# Reviewing a nanobody interface with an archaeal DUF4325 domain

This site on an archaeal DUF4325 domain-containing protein poses a mixed chemical problem. Its largely helical surface places hydrophobic side chains beside both acids and arginines, so a binder must cover nonpolar groups without stranding the neighbouring charges away from water or a partner. All structures and binding outcomes here are predictions, with no experimental measurements behind them.

Target sequence: MSTSDKIIMISERVSKDLALRGIVDVLFDYIESLKESEVVIDFSEVTSITRSFAHQYSLRKKSSKKNISEVNMPVNIRKMFDIVENKYKKTKLIEIGSVKPIVV

Starting nanobody (VHH): QLQLVETGGGLVKPGGSLRLSCVVSGFSVSSATMAWVRQAPGKELEWVSDINVGVGRIYYADSVKGRFTISTDNAKNTLYLQMSSLKPEDTAVYYCARIVFTDSRVESYWGQGTQVTVSS

Folding the sequences together gives this model.
Amino acid sequence: MSTSDKIIMISERVSKDLALRGIVDVLFDYIESLKESEVVIDFSEVTSITRSFAHQYSLRKKSSKKNISEVNMPVNIRKMFDIVENKYKKTKLIEIGSVKPIVV
Amino acid sequence: QLQLVETGGGLVKPGGSLRLSCVVSGFSVSSATMAWVRQAPGKELEWVSDINVGVGRIYYADSVKGRFTISTDNAKNTLYLQMSSLKPEDTAVYYCARIVFTDSRVESYWGQGTQVTVSS
Repeated sequence: MSTSDKIIMISERVSKDLALRGIVDVLFDYIESLKESEVVIDFSEVTSITRSFAHQYSLRKKSSKKNISEVNMPVNIRKMFDIVENKYKKTKLIEIGSVKPIVV
Repeated sequence: QLQLVETGGGLVKPGGSLRLSCVVSGFSVSSATMAWVRQAPGKELEWVSDINVGVGRIYYADSVKGRFTISTDNAKNTLYLQMSSLKPEDTAVYYCARIVFTDSRVESYWGQGTQVTVSS
């Protein structure tokens, strides 16, 4: 694997306050245009994030052709990502007759 | 010198239509992400729609999907927002914005906005 990584300090390249979801698409359009296959997003000094920004970030990361990782994520930021990523989706198996939900 | 000038706002009844225009100068509408962002009284900015012609991407907020259409006319260097089935909650100042990701940082350039009021 290449040792040529791209590091993006999002607090400096975007903002300490990650608010507008549309900025995510601009950021990821740039990321997808990079020649590097490995991209590191450094969350140092990020102070806040909106639900809409975090949600769109998660969606664009899932569809990206790049191997994207995050470093130095403050606790409040990680908590927002946990909320929007909902690692255990509500099961659709509930409510058909007496069937109980299945946690996946 | 970069300029973005919004027009086409006004007073309209619920269910009505408006077309917003943003005439730009100093750059091509096709050279960056162009966006419509709105702010209702006392509310935070809401990203309504954007278009990046270069990569073929269009986005709409869930609140406006199926009712609003973003488009460009490169010959007139103009961005449009066609709004239909307008609701009172669409009342806001609508800003045209140019967003670019430079070597240094994200940069955004905004017009002065145009008022849209939807009321019976």

Numbering is sequential along each chain and follows no antibody scheme. Each mutant is built from and compared with the parent sequence, meaning the best design at that point.

## CDR2 and CDR3 along the charged margins

The mutation under evaluation is p.Tyr59Asp, and the resulting nanobody is predicted to bind about as tightly as the parent sequence. In CDR2, Tyr59 lies against target Arg21 and hydrogen bonds to it. Aspartate instead sits against the like-charged target Asp25, and binder Asp50 loses its salt bridge to Arg21. These changes look unfavourable, so the contacts do not explain the tie. Tyr59 stays.

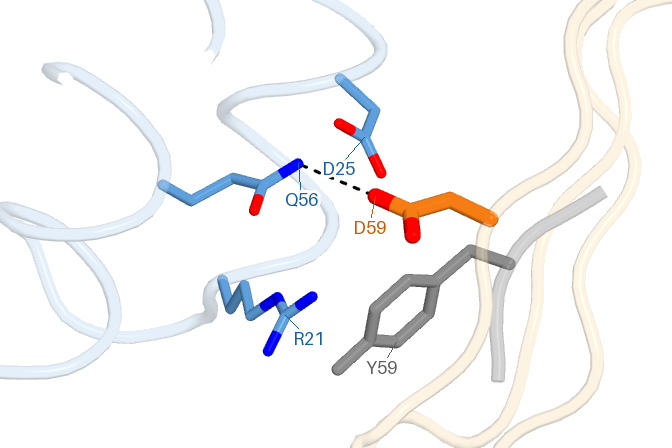
The p.Tyr59Asp site, with the old side chain in gray, the new one in orange, and target Arg21, Asp25 and Gln56 in blue. Each close-up shows one of several predicted models, with close polar atoms joined by dashes; the text follows the consensus of the predictions, so the two can differ.

With p.Val55Asn and p.Val106Asp in place, the binder is predicted to fall far below the parent sequence. Val55 in CDR2 only grazes target Asp29, whereas Val106 in CDR3 pairs its backbone with that of target Arg13 and rests on target Val14 and Ile23. The mutant has no reliable bound model and is dropped. Placing a carboxylate on that nonpolar surface is a likely cost, although neither mutation is tested alone.

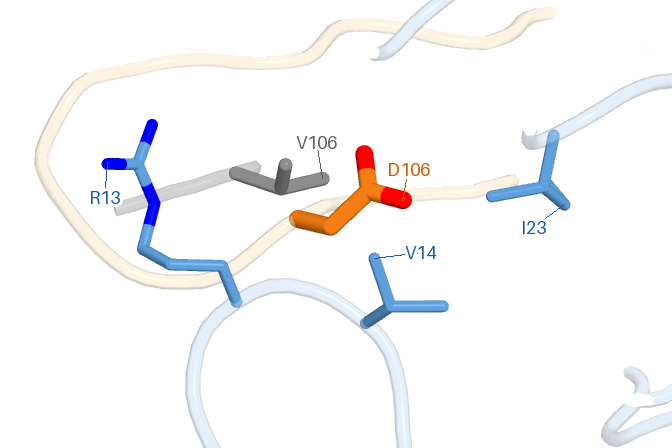
The p.Val106Asp site with target Arg13, Val14 and Ile23.

Think of p.Arg57Tyr with p.Arg105Tyr as a large downgrade to predicted binding. Arg57 in CDR2 forms salt bridges with target Asp25 and Asp29, despite the nearby target Arg60, while Arg105 in CDR3 leans on target Arg13. Tyrosine cannot supply the charge for those bridges, which may explain the loss, but the mutant's placement is too uncertain to assign new contacts. Both arginines remain.

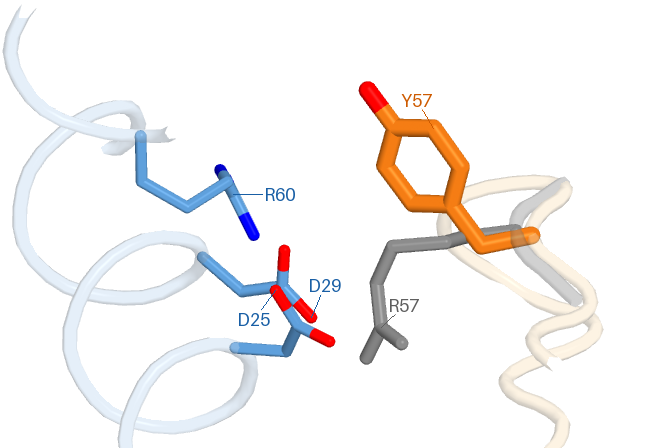
The p.Arg57Tyr site, with the mutant laid onto the earlier design's pose, beside target Asp25, Asp29 and Arg60.

Introducing p.Arg57Lys and p.Asp103Gln into the binder greatly weakens computed binding. Asp103 in CDR3 makes only glancing contact with target Arg13, so suspicion falls on the salt bridges at binder position 57. Lysine keeps the charge but lacks the broad guanidinium group that may let arginine span both acids. With paired mutations and no dependable complex, this remains an inference. Neither is kept.

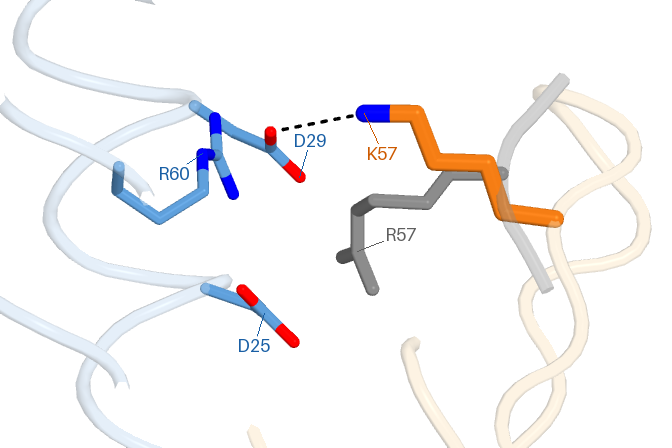
The p.Arg57Lys site with target Asp25, Asp29 and Arg60.

## CDR3 and the hydrophobic face

Here p.Ser104Gly is evaluated alone, and the result is a tighter predicted binder than the parent sequence. Serine and glycine at this CDR3 position both make a backbone hydrogen bond to target Arg13. Elsewhere, binder Asn52 loses its hydrogen bond to target Asp29, and Arg13 loses a hydrogen bond from binder Thr102 and packing from binder Arg105. The contacts do not account for the gain, though glycine may let this version of the loop settle more easily. The mutant becomes the parent sequence.

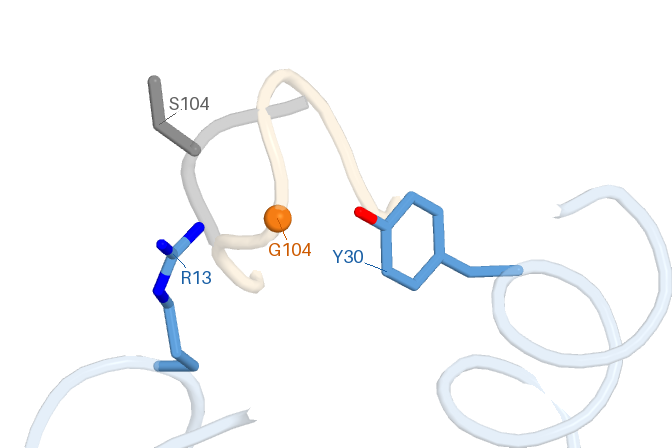
The p.Ser104Gly site, with the old binder laid onto the new pose, beside target Arg13 and Tyr30.

With p.Phe101Leu and p.Asp103Glu in place, the binder is expected to underperform the parent sequence. The Phe101 ring in CDR3 spans target Val26, Leu27 and Tyr30, while leucine reaches only Tyr30. Asp103, which in this parent makes a backbone hydrogen bond to target Arg13, gives way to a glutamate with no persistent contact. Framework contacts around target Leu20 and Gly22 also rearrange. Reduced hydrophobic coverage is a plausible cause, but either mutation could contribute, and both are discarded.

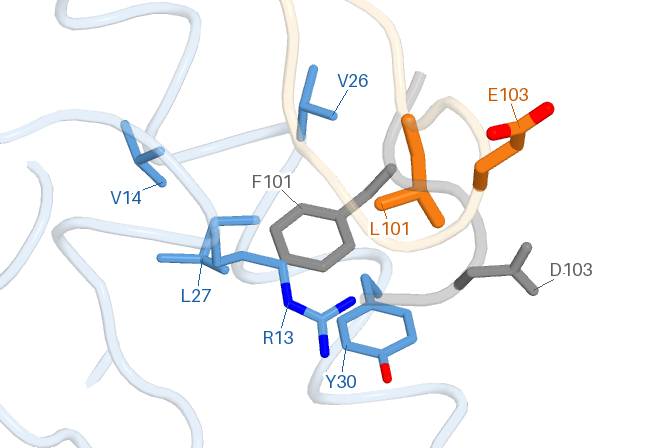
The p.Phe101Leu and p.Asp103Glu sites with target Arg13, Val14, Val26, Leu27 and Tyr30.

Think of p.Asn52His with p.Arg105Trp as a severe downgrade in modelled binding. Asn52 in CDR2 now just brushes target Asp29, and binder Arg105 hydrogen bonds to the backbone of target Glu12. The new rings may be hard to accommodate at these polar edges, but no trustworthy pose emerges to show which matters. The parent sequence stands.

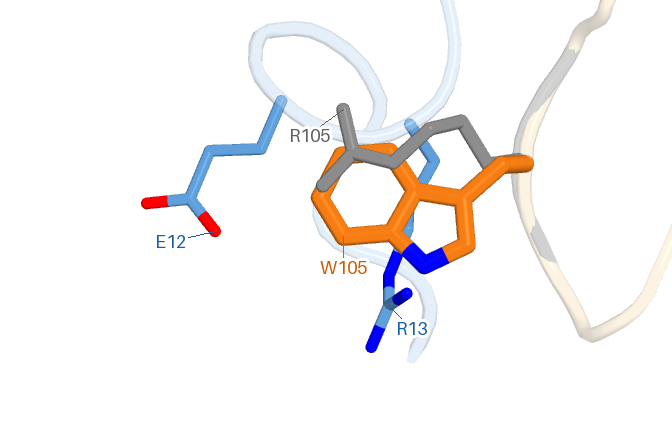
The p.Arg105Trp site with target Glu12 and Arg13.

Within CDR3, p.Ile99Phe and p.Thr102Ile together strengthen predicted binding. Ile99 touches target Val26, and phenylalanine extends that contact to target Ile23. Neither threonine nor isoleucine at binder position 102 engages the target steadily. Nearby, binder Val106 trades target Val14 for Val26, and binder Arg105 again lies against target Arg13. A larger ring covering more of the nonpolar helix is the natural reading, though its effect is not isolated. Both mutations carry forward.

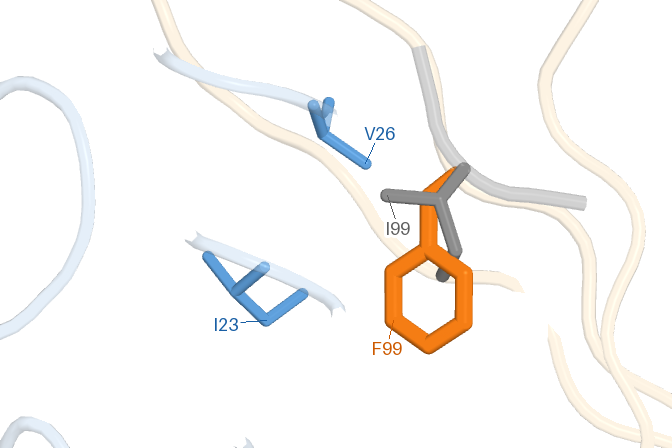
The p.Ile99Phe site with target Ile23 and Val26.

The pair under evaluation is p.Gly104Ser and p.Val106Leu, and the resulting binder is predicted to be far tighter than the parent sequence. The restored serine hydrogen bonds to target Tyr30, while the backbone bond to target Arg13 passes from binder Gly104 to Asp103. Leu106 preserves valine's backbone pairing with Arg13 and covers target Val14 and Ile23, where valine covers Ile23 and Val26.

Leucine's longer reach may seat the loop so that serine finds a useful partner. That would reconcile this result with the earlier gain from glycine, but the credit belongs to the pair. Both enter the parent sequence.

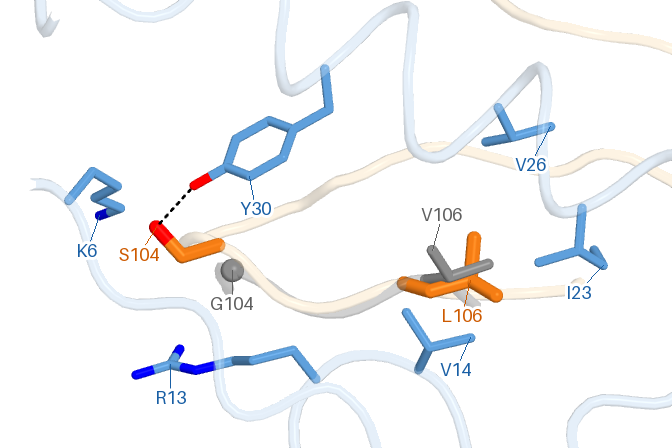
The p.Val106Leu and p.Gly104Ser sites with target Lys6, Arg13, Val14, Ile23, Val26 and Tyr30.

## The acidic patch and its nonpolar neighbours

With p.Arg57His and p.Ser104Ile in place, the binder is computed to underperform the parent sequence by a wide margin. Histidine, shorter and mostly neutral, still touches target Asp25 but forms neither of arginine's salt bridges. Isoleucine gives up serine's hydrogen bond to target Tyr30 and scarcely reaches target Arg13. Binder Arg105 also loses its bond to target Glu12. Polar losses in both loops probably contribute, and the mutant is set aside.

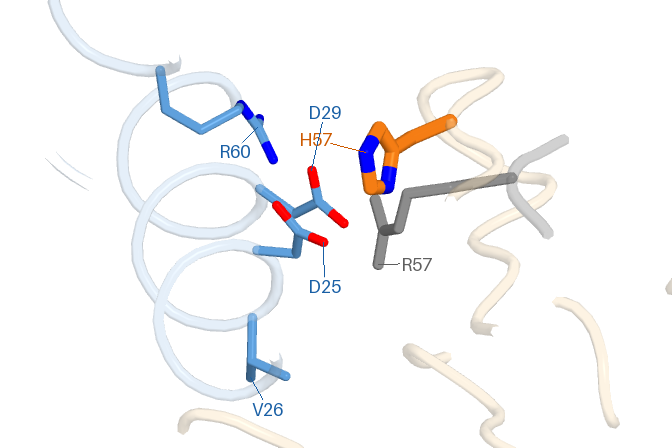
The p.Arg57His site with target Asp25, Val26, Asp29 and Arg60.

Regard p.Val55Arg with p.Phe99Ile as a downgrade to predicted binding. Binder Val55 now rests on target Asp29, and arginine adds a salt bridge there. However, binder Arg57 loses its bridge to target Asp25, and binder Asp103 its bond to target Arg13. Ile99 touches the same target residues as phenylalanine, Ile23 and Val26, though perhaps less fully. The result fits a preference for Phe99 without proving it, and neither mutation is retained.

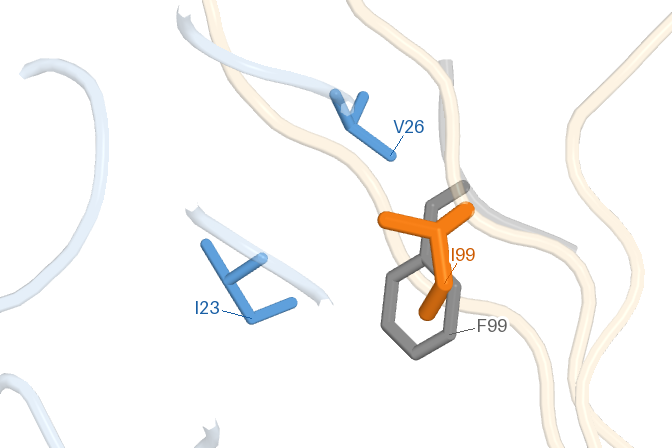
The p.Phe99Ile site with target Ile23 and Val26.

Across CDR1 and CDR3, p.Thr33Lys and p.Phe101Met weaken modelled binding. Lysine keeps threonine's contact with target Val26 and adds a salt bridge to target Asp25. Methionine holds target Val26, Leu27 and Tyr30 but misses Val14, which phenylalanine reaches in this parent. Binder Val55 and Arg57 lose packing against the acids, while framework Trp110 gains target Leu20. A flexible chain may replace the ring poorly, or lysine may disturb CDR2. The parent sequence is unchanged.

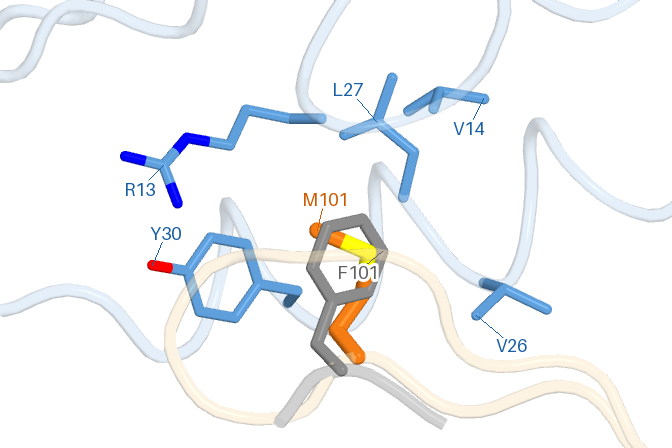
The p.Phe101Met site with target Arg13, Val14, Val26, Leu27 and Tyr30.

## The rim and the adjoining loop contacts

It is p.Ser30Thr that is evaluated here, and the mutant is predicted to bind about as tightly as the parent sequence. Neither side chain at this CDR1 position has a lasting target contact, so the added methyl group presumably has little to act on. Ser30 stays.

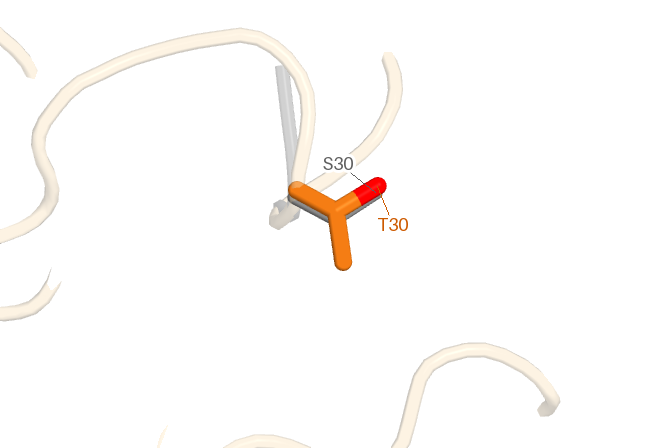
The p.Ser30Thr site, with no target residue close enough to be drawn.

With p.Asn52Leu and p.Arg105Ser in place, the binder roughly matches the parent sequence in predicted binding. Leucine, like asparagine, only skims target Asp29. Serine exchanges arginine's bond to the target Glu12 backbone for one to target Arg13 and removes a positive charge from beside that residue. This may offset losses elsewhere, including the bridge from binder Arg57 to target Asp25. Binder position 105 thus tolerates a small polar residue here, but the pair is not adopted.

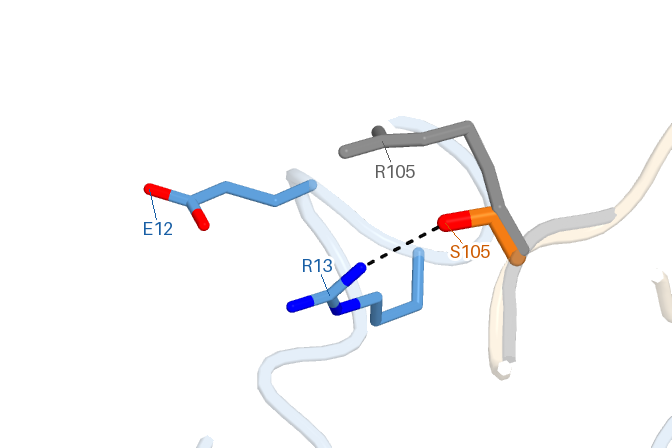
The p.Arg105Ser site with target Glu12 and Arg13.

Think of p.Ile102Asp with p.Ser104Gly as neutral for computed binding. Binder position 102 remains without a stable contact, and glycine forfeits serine's hydrogen bond, only brushing target Tyr30 and Arg13. That bond appears dispensable in this combination, suggesting that the choice between serine and glycine depends on the surrounding loop. Neither mutation carries forward.

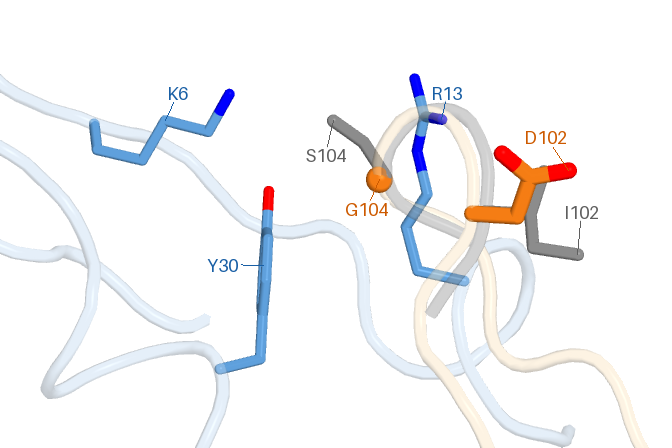
The p.Ser104Gly and p.Ile102Asp sites with target Lys6, Arg13 and Tyr30.

Across CDR2 and CDR3, p.Arg57Tyr and p.Leu106Met sharply weaken predicted binding. Tyrosine touches and hydrogen bonds to target Asp29, but both of arginine's salt bridges disappear. Methionine keeps leucine's contacts with target Arg13, Val14 and Ile23 and adds Val26. The lost charge pairing is therefore the likelier cause, although it is not isolated. The mutant is dropped.

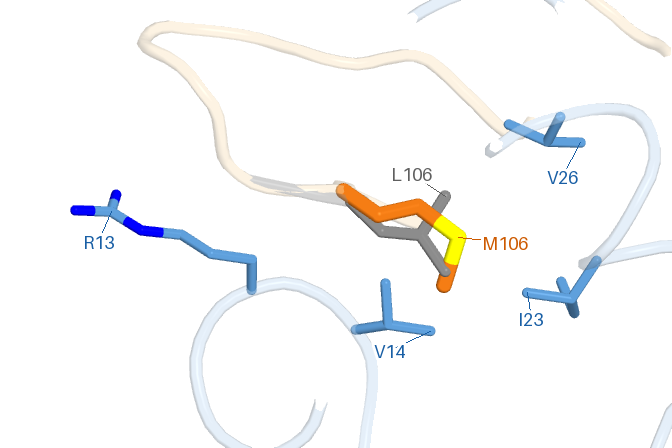
The p.Leu106Met site with target Arg13, Val14, Ile23 and Val26.

## The interface as a whole

The best design is the parent sequence formed by p.Gly104Ser and p.Val106Leu. It differs from the start by p.Ile99Phe, p.Thr102Ile and p.Val106Leu, and is predicted to bind far better, with a confidently modelled interface.

Final sequence: QLQLVETGGGLVKPGGSLRLSCVVSGFSVSSATMAWVRQAPGKELEWVSDINVGVGRIYYADSVKGRFTISTDNAKNTLYLQMSSLKPEDTAVYYCARFVFIDSRLESYWGQGTQVTVSS

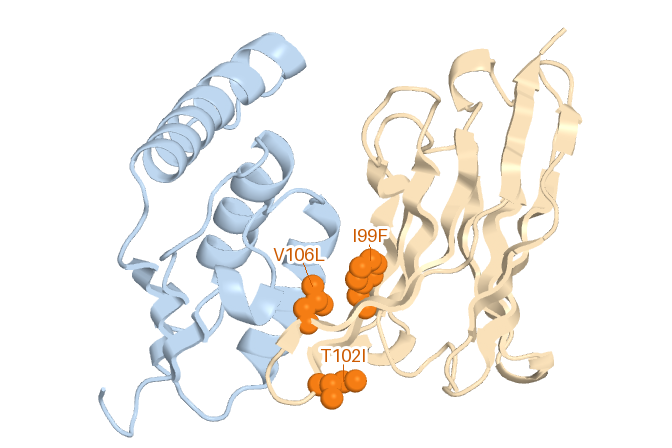
The final complex, with the target in pale blue, the binder in pale orange, and side chains that differ from the start as orange spheres.

The predictions favour broad hydrophobic coverage from CDR3: Phe99 over target Ile23 and Val26, Phe101 across target Val14, Val26, Leu27 and Tyr30, and Leu106 on target Val14 and Ile23 with its backbone paired to Arg13. Framework Trp47, never varied, extends the coverage to target Leu20. Opposite target Asp25 and Asp29, they favour arginine at binder position 57. Every mutant replacing it fares far worse, even with lysine, though each carries a second mutation.

Binder position 104 appears to suit a small residue, either serine or glycine, while positions 30, 52, 59, 102 and 105 each accept at least one substitution. On evidence from paired mutations, the predictions argue against an acid at 106, nonaromatic replacements at 99 or 101, and large aromatics at 105. They also give no support for adding salt bridges from positions 33 or 55 while giving up one of the phenylalanine rings.